# Designing a minibinder for arsenate reductase

How does a helical protein recognize a surface that mixes opposite charges with small nonpolar patches? This site on arsenate reductase from Pseudomonadota is built largely from loops, where arginines and acidic side chains lie near alanines and exposed backbone. A binder must pay for stripping water from the polar groups while fitting the nonpolar ones.

Target sequence: MAVTIWHNAACSNSRGALKLIRDAGFDPVVIDYLDSPPDVAMLRQVLAESGLDAQALVRSKEAQFAELGLDGADENTLLAAMAAHPRLINRPVVRTPKGTRLCRPPETVLEIL

Starting binder, 83 residues: SAMKRLRRFRKKFRKLMKAKKYEKAEREAERVIRFFRRALRAAKAGIIKLSKIDAKKYRKILKKLYKMSDRAEELGEEQDAAQ

Co-folded model of the target and the binder:
């Protein structure tokens, strides 16, 4: 894969990262991850590639995080929850041959282009 | 209708923002953003008919919705950082 972005158009960081990717001359694969969610294996791969733990990847500010009782949950529980409820996945995740980053702020994407 | 959905959203969004329930407000804005984006995409693909005037109106609505969603996200992040 050249460049892939897990995109949510409602999110300014996601729109900002996508703009930076395109301005740098790339034509990314844009994944609407809310419609086409990653599975647990893909989420684990993202953690390994990025150096993030699941707590850094999960969007804990989502009401669904509290509703599902995920505070203090272990990594396997968080990964399963994110796969089942993709709104819990923080965004945007960008993957390139140079690495994987959660691009918050959007300029983080420049590290891997 | 699209305008009825927008009016219902605006009432709910205002209530949630006043109550400082920013994440729920963000979720409501995202849902309505996706609705209008799907309608514009369907019209561009010829799946539905949308007048030139209505398409322009939908794009203006989306611009406002992005600002509302961004403001809710910003306030939610400030609230979390203060915890």
């Amino acid at each position: 894969m050249a460049v892939t972005i897990w995109h949510n158009a409602a999110c300014s960081n996601s729109r900002g990262a996508l703009k930076l990717i395109r301005d740098a001359g790339f034509d990314p694969v844009v994944i609407d991850y809310l419609d086409s969610p990653p599975d647990v294996a893909m989420l684990r791969q993202v953690l390994a590639e990025s150096g993030l733990d699941a707590q850094a990847l999960v969007r804990s500010k989502e009401a669904q995080f509290a509703e599902l009782g995920l505070d203090g949950a272990d990594e396997n529980t968080l990964l399963a929850a994110m796969a089942a409820h993709p709104r819990l996945i923080n965004r945007p995740v960008v993957r390139t041959p140079k690495g994987t980053r959660l691009c918050r702020p959007p300029e983080t994407v420049l590290e891997i282009l | 209708s699209a305008m009825k959905r927008l009016r219902r959203f605006r009432k709910k969004f205002r209530k949630l923002m006043k109550a400082k329930k920013y994440e729920k407000a963000e979720r409501e804005a995202e849902r309505v953003i996706r609705f209008f984006r799907r309608a514009l995409r369907a019209a561009k693909a010829g799946i539905i008919k949308l007048s030139k005037i209505d398409a322009k109106k939908y794009r203006k609505i989306l611009k406002k919705l992005y600002k509302m969603s961004d403001r809710a996200e910003e306030l939610g992040e400030e609230q979390d950082a203060a915890q």

The binder faces the site with helices 2 and 3. All structures and binding effects here are model predictions, so experiments might show otherwise.

Each variant is made from, and compared with, the best design so far, called the incumbent. Its mutations are carried forward only if it becomes the new incumbent. Target residues are marked "target", and all others belong to the binder.

## Variant 1

What happens on changing Glu26 to Gln, Arg27 to His and Ile53 to Lys?

Prediction: Binding is predicted to improve greatly, making this the incumbent. On helix 2, Gln26 trades salt bridges with target Arg59 and Arg91 for a hydrogen bond to the backbone of target Ala10. Arg27 lies against the like-charged target Arg87, whereas His27 only grazes it, which may relieve repulsion. Position 53 makes no lasting contact either way. No single mutation can be credited.

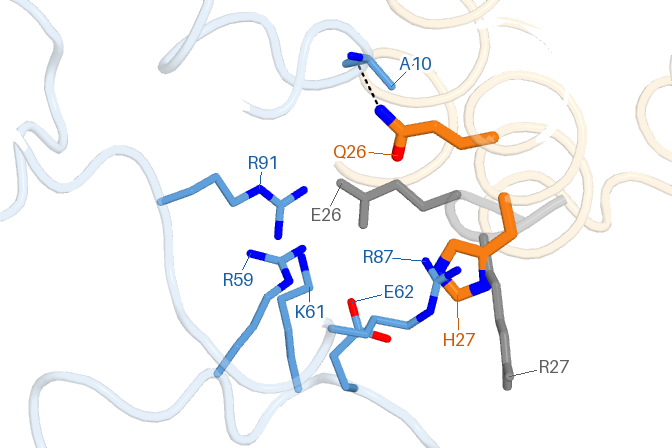
Arg27 to His and Glu26 to Gln near target Ala10, Arg59, Arg87 and Arg91, with old side chains gray, new ones orange and target residues blue. Throughout, dashed lines are the polar contacts of just the one model drawn; the description keeps to bonds found in a majority of the models.

## Variant 2

How does helix 3 respond to Tyr66 to Gln and Asp70 to Arg?

Prediction: The pair is predicted to be strongly deleterious. In the incumbent, Tyr66 rests on target Ala9 and Arg15, and Asp70 pairs with that arginine. The variant cannot be placed reliably, plausibly because it removes the ring and sets one arginine against another.

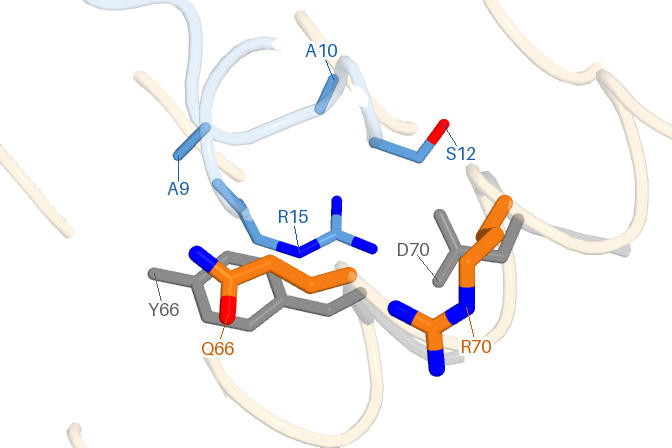
Tyr66 to Gln and Asp70 to Arg, overlaid on the incumbent's pose near target Ala9 and Arg15.

## Variant 3

What follows from Arg34 to Met, Arg41 to Lys and Asp80 to Asn?

Prediction: These mutations are predicted to impair binding severely. Met34 touches target Asp32 but gives up arginine's packing against target Leu34 and salt bridge to target Asp35. Lys41 keeps the bridge to target Asp32 but also loses target Asp35, while Asn80 loses a faint contact with target Lys61. Poorer pairing with the acidic loop is a likely cause.

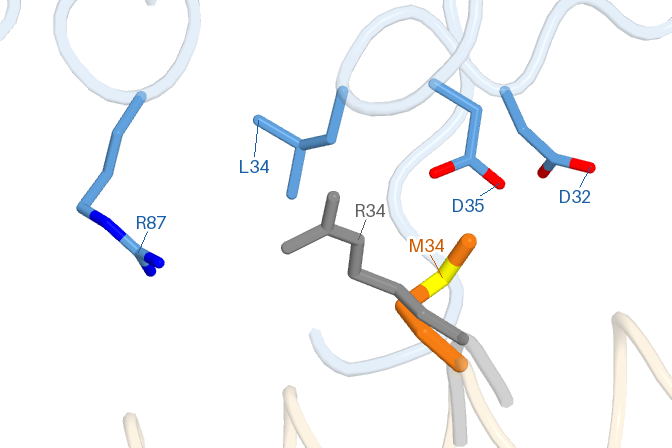
Arg34 to Met beside target Asp32, Leu34 and Asp35.

## Variant 4

What is the effect of Glu30 to Trp with Asp80 to Glu?

Prediction: A strongly deleterious effect is predicted, with no dependable binding geometry. Glu30 hydrogen-bonds to target Asn8, lies against target Ala10 and Leu34, and pairs with target Arg87. A bulky, neutral indole probably cannot fill those roles. The change at the peripheral position 80 preserves charge and seems less suspect.

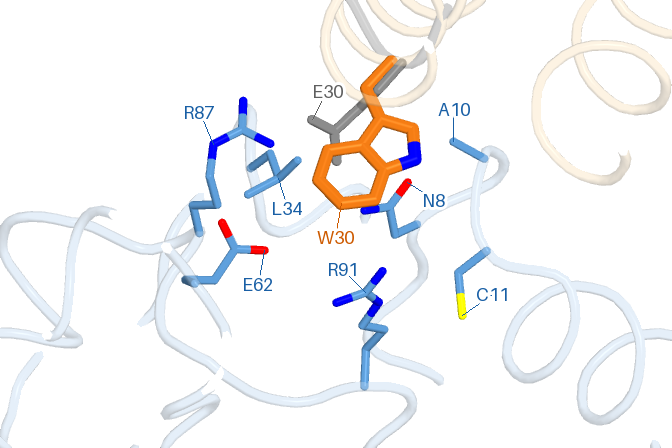
Glu30 to Trp, overlaid on the incumbent's pose among target Asn8, Ala10, Leu34 and Arg87.

## Variant 5

How do Arg38 to His, Asp70 to Trp and Glu73 to Phe fare?

Prediction: Together they are predicted to impair binding greatly. The incumbent pairs Arg38 with target Asp35 and Asp70 with target Arg15, while Glu73 hydrogen-bonds to target Ser12. Rings replace all these charged groups, which may explain why no convincing complex emerges.

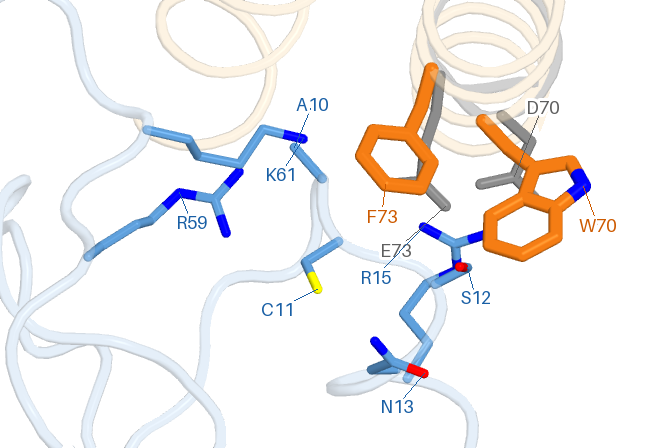
Asp70 to Trp and Glu73 to Phe, overlaid on the incumbent's pose near target Ser12 and Arg15.

## Variant 6

What comes of Arg37 to Trp, Tyr66 to Leu and Glu73 to Leu?

Prediction: This set is predicted to be highly deleterious. Trp37 spreads over target His7, Ala9 and Val30 but forfeits the salt bridge to target Asp32. Leu66 keeps target Arg15 and loses target Ala9, and Leu73 drops the hydrogen bonding to target Ser12. The added packing apparently cannot repay these losses.

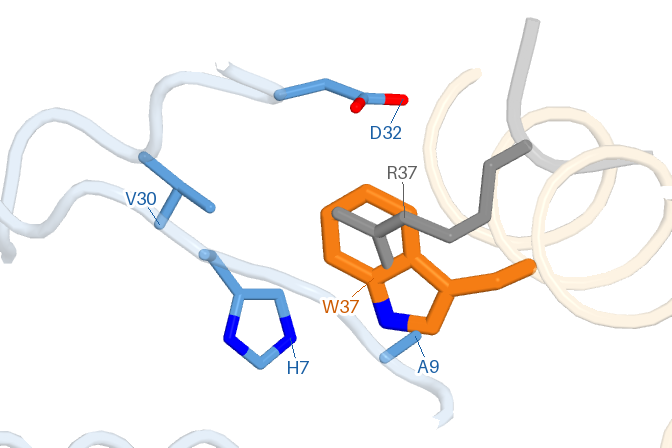
Arg37 to Trp beside target His7, Ala9, Val30 and Asp32.

## Variant 7

Does binding change with Arg7 to Lys, Tyr66 to Lys and Glu78 to Ala?

Prediction: Binding is predicted to be impaired. The binder adopts a different pose, where Lys66 hydrogen-bonds to the backbone of target Val58, replacing tyrosine's packing against target Ala9 and Arg15. Positions 7 and 78 have no stable target contact before or after, so position 66 is the likeliest cause.

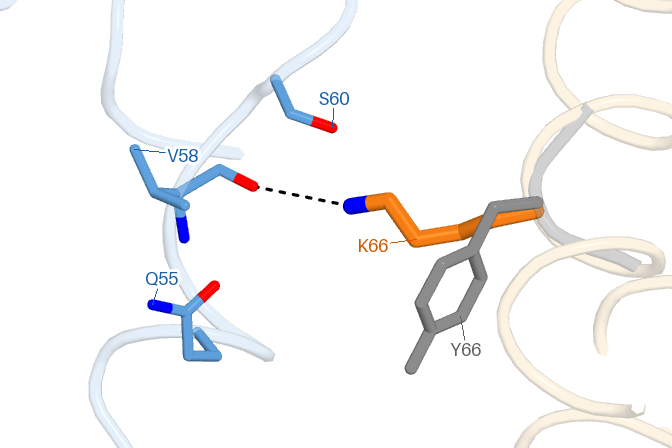
Tyr66 to Lys near target Gln55, Val58 and Ser60, with the incumbent overlaid on the variant's pose.

## Variant 8

What do Ile33 to Phe, Arg41 to Glu and Asp80 to Leu do?

Prediction: They are predicted to impair binding sharply. Phe33 covers target Ala9 and Ala10 as isoleucine does, but Glu41 loses the salt bridges to target Asp32 and Asp35, and Leu80 has no steady partner. Glu30 also loses its hydrogen bond to target Asn8. Charge reversal at 41 and extra bulk at 33 could both contribute.

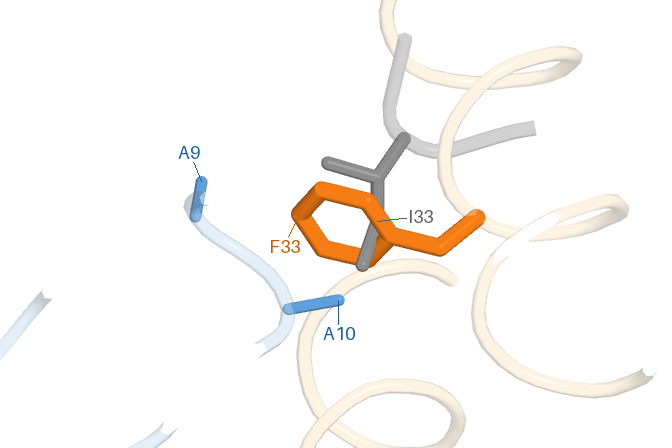
Ile33 to Phe beside target Ala9 and Ala10.

## Variant 9

What results from Arg31 to Asp and Ser69 to Ala?

Prediction: The pair is predicted to be beneficial and joins the incumbent. Arg31 has no regular partner, whereas Asp31 forms a salt bridge with target Arg87. Ala69 still sits against target Ala10, without serine's hydrogen bond to its backbone. Elsewhere, Glu73 exchanges a hydrogen bond to target Ser12 for a bridge to target Arg59. Better charge matching and alanine's preference for helices are both plausible reasons.

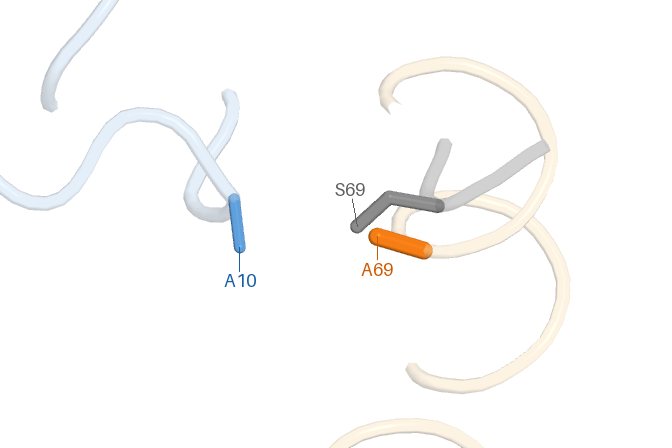
Ser69 to Ala beside target Ala10.

## Variant 10

How does helix 2 respond to Ile33 to Ala and Arg38 to Val?

Prediction: The combination is predicted to be severely deleterious, and the binder's placement becomes uncertain. Ile33 covers target Ala9 and Ala10, and Arg38 pairs with target Asp35. Alanine probably leaves a gap over the nonpolar patch, while valine offers neither reach nor charge.

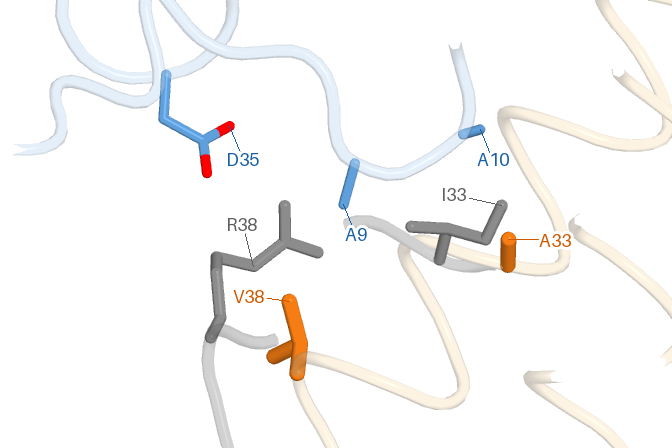
Ile33 to Ala and Arg38 to Val near target Ala9, Ala10 and Asp35.

## Variant 11

What happens with Asp31 to Pro and Arg37 to Tyr?

Prediction: Greatly impaired binding is predicted. Pro31 loses the salt bridge to target Arg87. Tyr37 merely brushes target His7, whereas arginine lies on target Ala9 and pairs with target Asp32. Proline, lacking a backbone amide hydrogen, may also disturb helix 2.

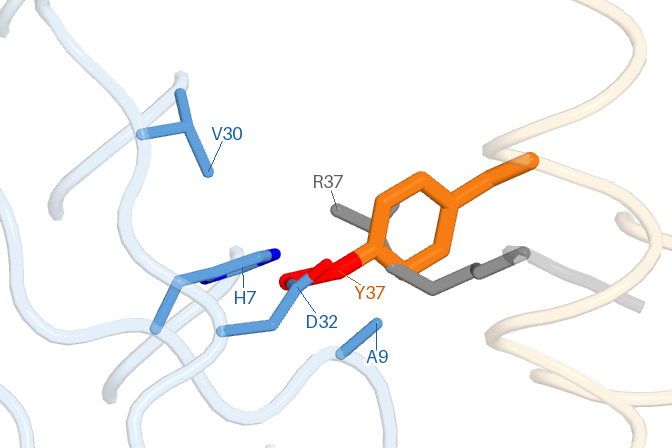
Arg37 to Tyr beside target His7, Ala9 and Asp32.

## Variant 12

Where do Ile33 to Arg and Glu77 to Tyr lead?

Prediction: They are predicted to be strongly deleterious, leaving no trustworthy pose. Arg33 would bring a charge to where isoleucine meets the methyl groups of target Ala9 and Ala10. Neutral Tyr77 cannot reproduce the salt bridge between Glu77 and target Lys61. Either mismatch might be responsible.

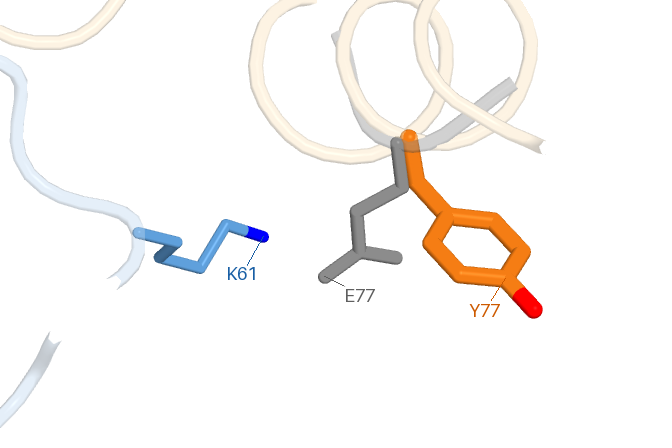
Glu77 to Tyr, overlaid on the incumbent's pose beside target Lys61.

## Variant 13

How do Arg41 to Pro, Asp70 to Ser and Glu77 to Phe affect binding?

Prediction: The trio is predicted to impair it substantially. Pro41 loses target Asp32 and Asp35, Ser70 holds target Arg15 through a hydrogen bond, and Phe77 only skims target Lys61. Each replaces a salt-bridging residue, suggesting that lost charge pairing matters, perhaps alongside helix strain from proline.

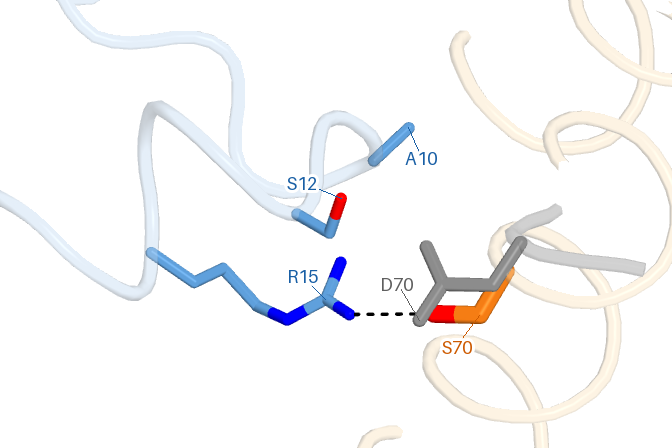
Asp70 to Ser near target Ala10, Ser12 and Arg15.

## Variant 14

What is the effect of Glu23 to Trp and Glu73 to Tyr?

Prediction: This variant is predicted to be deleterious. Trp23 removes a negative charge near target Glu62 and leans on target Lys61, but gives up packing against target Glu62 and Ala63 and a hydrogen bond to the latter's backbone. Tyr73 replaces the salt bridge to target Arg59 with glancing contacts. The rings seem to supply less than the glutamates do.

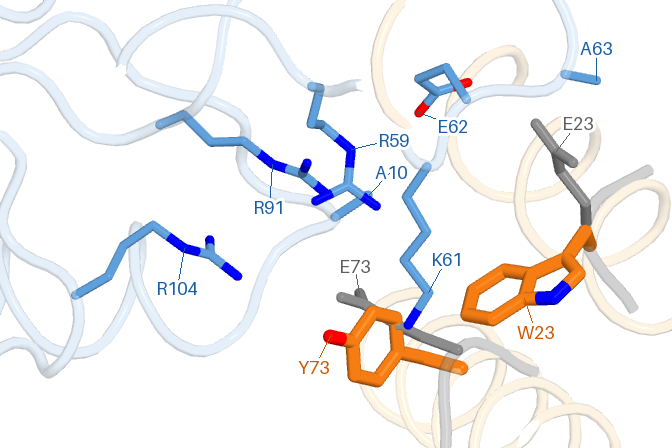
Glu23 to Trp and Glu73 to Tyr near target Arg59, Lys61, Glu62 and Ala63.

## Variant 15

What follows from Glu30 to Arg, Arg41 to Gln and Tyr66 to Phe?

Prediction: Binding is predicted to be severely impaired, with no well-defined complex. Arg30 would face target Arg87, glutamate's partner, with a like charge, and Gln41 cannot form salt bridges with target Asp32 and Asp35. Phe66 retains the ring that meets target Ala9 and Arg15, and its own effect cannot be separated out.

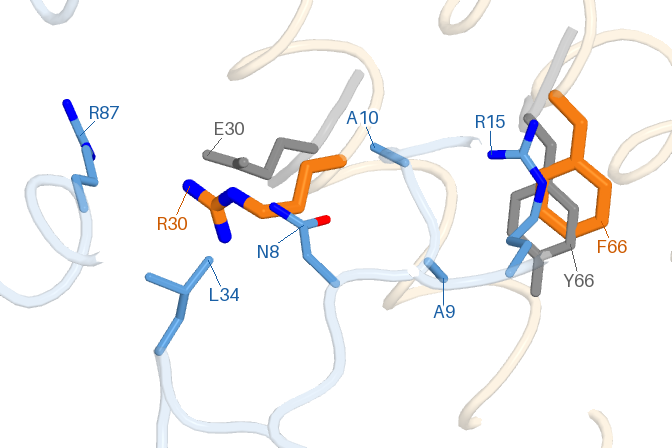
Glu30 to Arg and Tyr66 to Phe near target Asn8, Ala9, Arg15 and Arg87.

## Variant 16

How do Glu30 to Arg, Arg37 to Lys and Ala69 to Ser fare?

Prediction: A highly deleterious outcome is predicted, and the pose is unresolved. Lys37 keeps the charge that pairs with target Asp32, and Ser69 restores the starting residue beside target Ala10. Reversing the charge opposite target Arg87, as in variant 15, is the likeliest culprit.

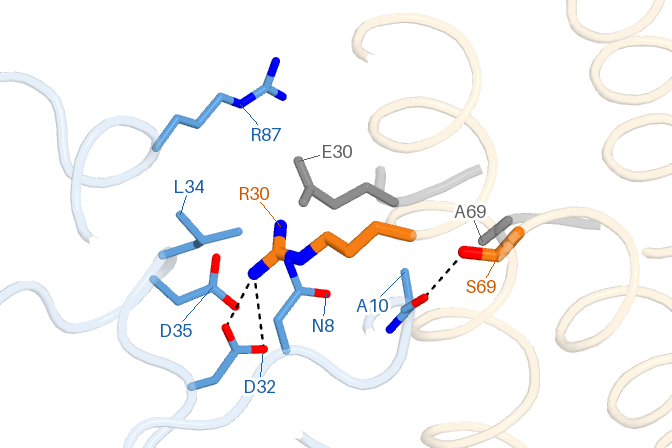
Glu30 to Arg and Ala69 to Ser near target Asn8, Ala10, Leu34 and Arg87.

## Variant 17

What if Gln26 to Tyr accompanies Arg37 to Lys and Ala69 to Ser?

Prediction: These mutations are predicted to impair binding. Tyr26 turns a light touch on target Ala10 into packing and hydrogen-bonds to target Arg91. Ser69 regains its bond to the backbone of target Ala10. Lys37 stays on target Ala9 but loses the bridge to target Asp32, which may outweigh those gains. Variant 16 shares the mutations at 37 and 69, so its larger predicted loss further implicates Arg30.

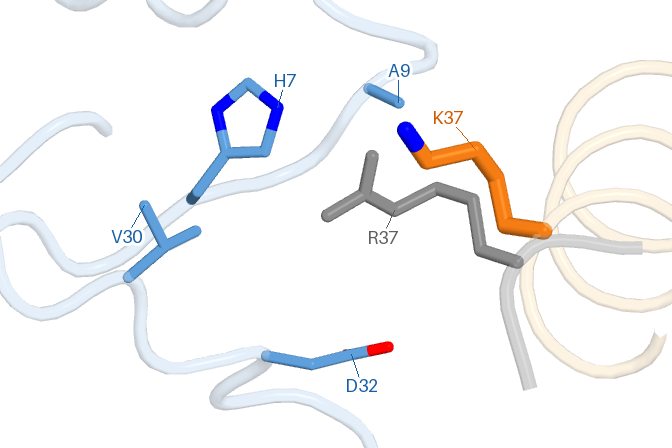
Arg37 to Lys beside target Ala9 and Asp32.

## Variant 18

What comes of Glu30 to His and Asp31 to Thr?

Prediction: The pair is predicted to be strongly deleterious. Both original carboxylates pair with target Arg87, and Glu30 also hydrogen-bonds to target Asn8. Largely neutral replacements presumably leave that arginine poorly matched, and the binder finds no reliable placement.

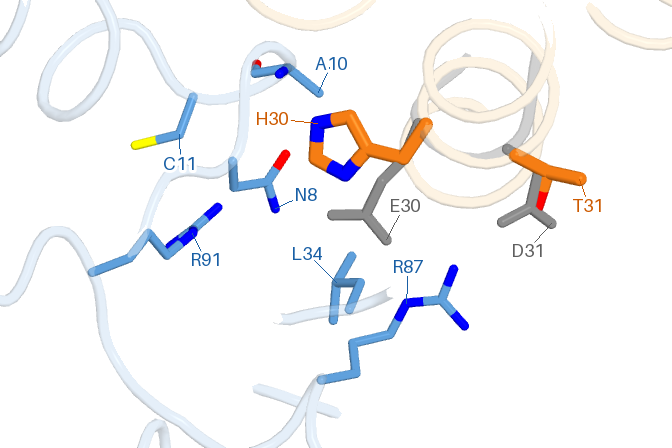
Glu30 to His and Asp31 to Thr, overlaid on the incumbent's pose near target Asn8 and Arg87.

## Variant 19

What do Gln26 to Met, Arg38 to Asp and Tyr66 to Leu do?

Prediction: They are predicted to impair binding greatly. Met26 settles against target Ala10, which glutamine hardly reaches, while Leu66 retains target Arg15 but loses target Ala9. Asp38 replaces a salt bridge to target Asp35 with a negative charge near target Asp32 and Asp35, so repulsion probably contributes.

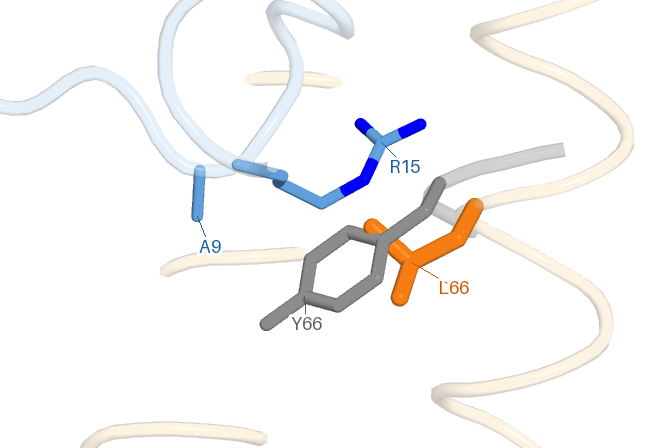
Tyr66 to Leu beside target Ala9 and Arg15.

## The resulting design

Variant 9 is the best overall and is predicted to bind far better than the start. It carries Glu26 to Gln, Arg27 to His, Arg31 to Asp, Ile53 to Lys and Ser69 to Ala, and its interface is modelled with confidence.

Final sequence: SAMKRLRRFRKKFRKLMKAKKYEKAQHEAEDVIRFFRRALRAAKAGIIKLSKKDAKKYRKILKKLYKMADRAEELGEEQDAAQ

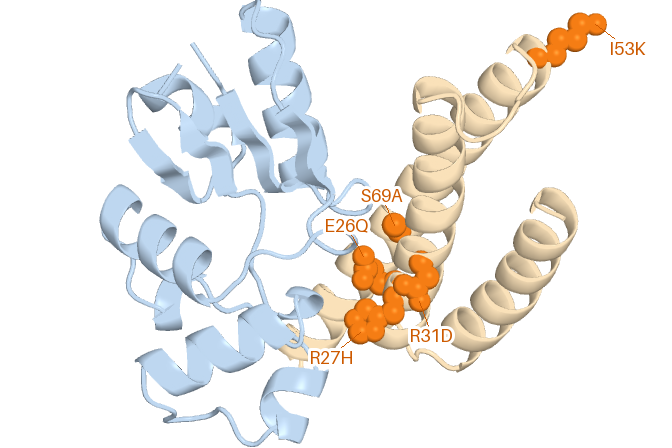
The final complex, with the target pale blue, the binder pale orange and side chains that differ from the start as orange spheres.

## What this target wants from a binder

Every variant combines mutations, so preferences at single positions are inferences. On helix 2, the predictions favor acidic Glu30 and Asp31 facing target Arg87, with a mostly neutral His27 nearby. They favor a medium-sized nonpolar side chain, Ile33, over target Ala9 and Ala10. Farther along, they favor arginines at 34, 37, 38 and 41 against the loop bearing target Asp32 and Asp35. Even lysine loses salt bridging at 37 and 41.

On helix 3, the favored arrangement places aromatic Tyr66 against target Ala9 and Arg15, and small Ala69 against target Ala10. Acidic Asp70, Glu73 and Glu77 meet target Arg15, Arg59 and Lys61, respectively.

The predictions argue against reversing these paired charges, trading salt bridges for bulky rings, shrinking, enlarging or charging position 33, and putting proline in helix 2. Glu30 deserves particular care, since no variant that replaces it yields a reliable modelled complex.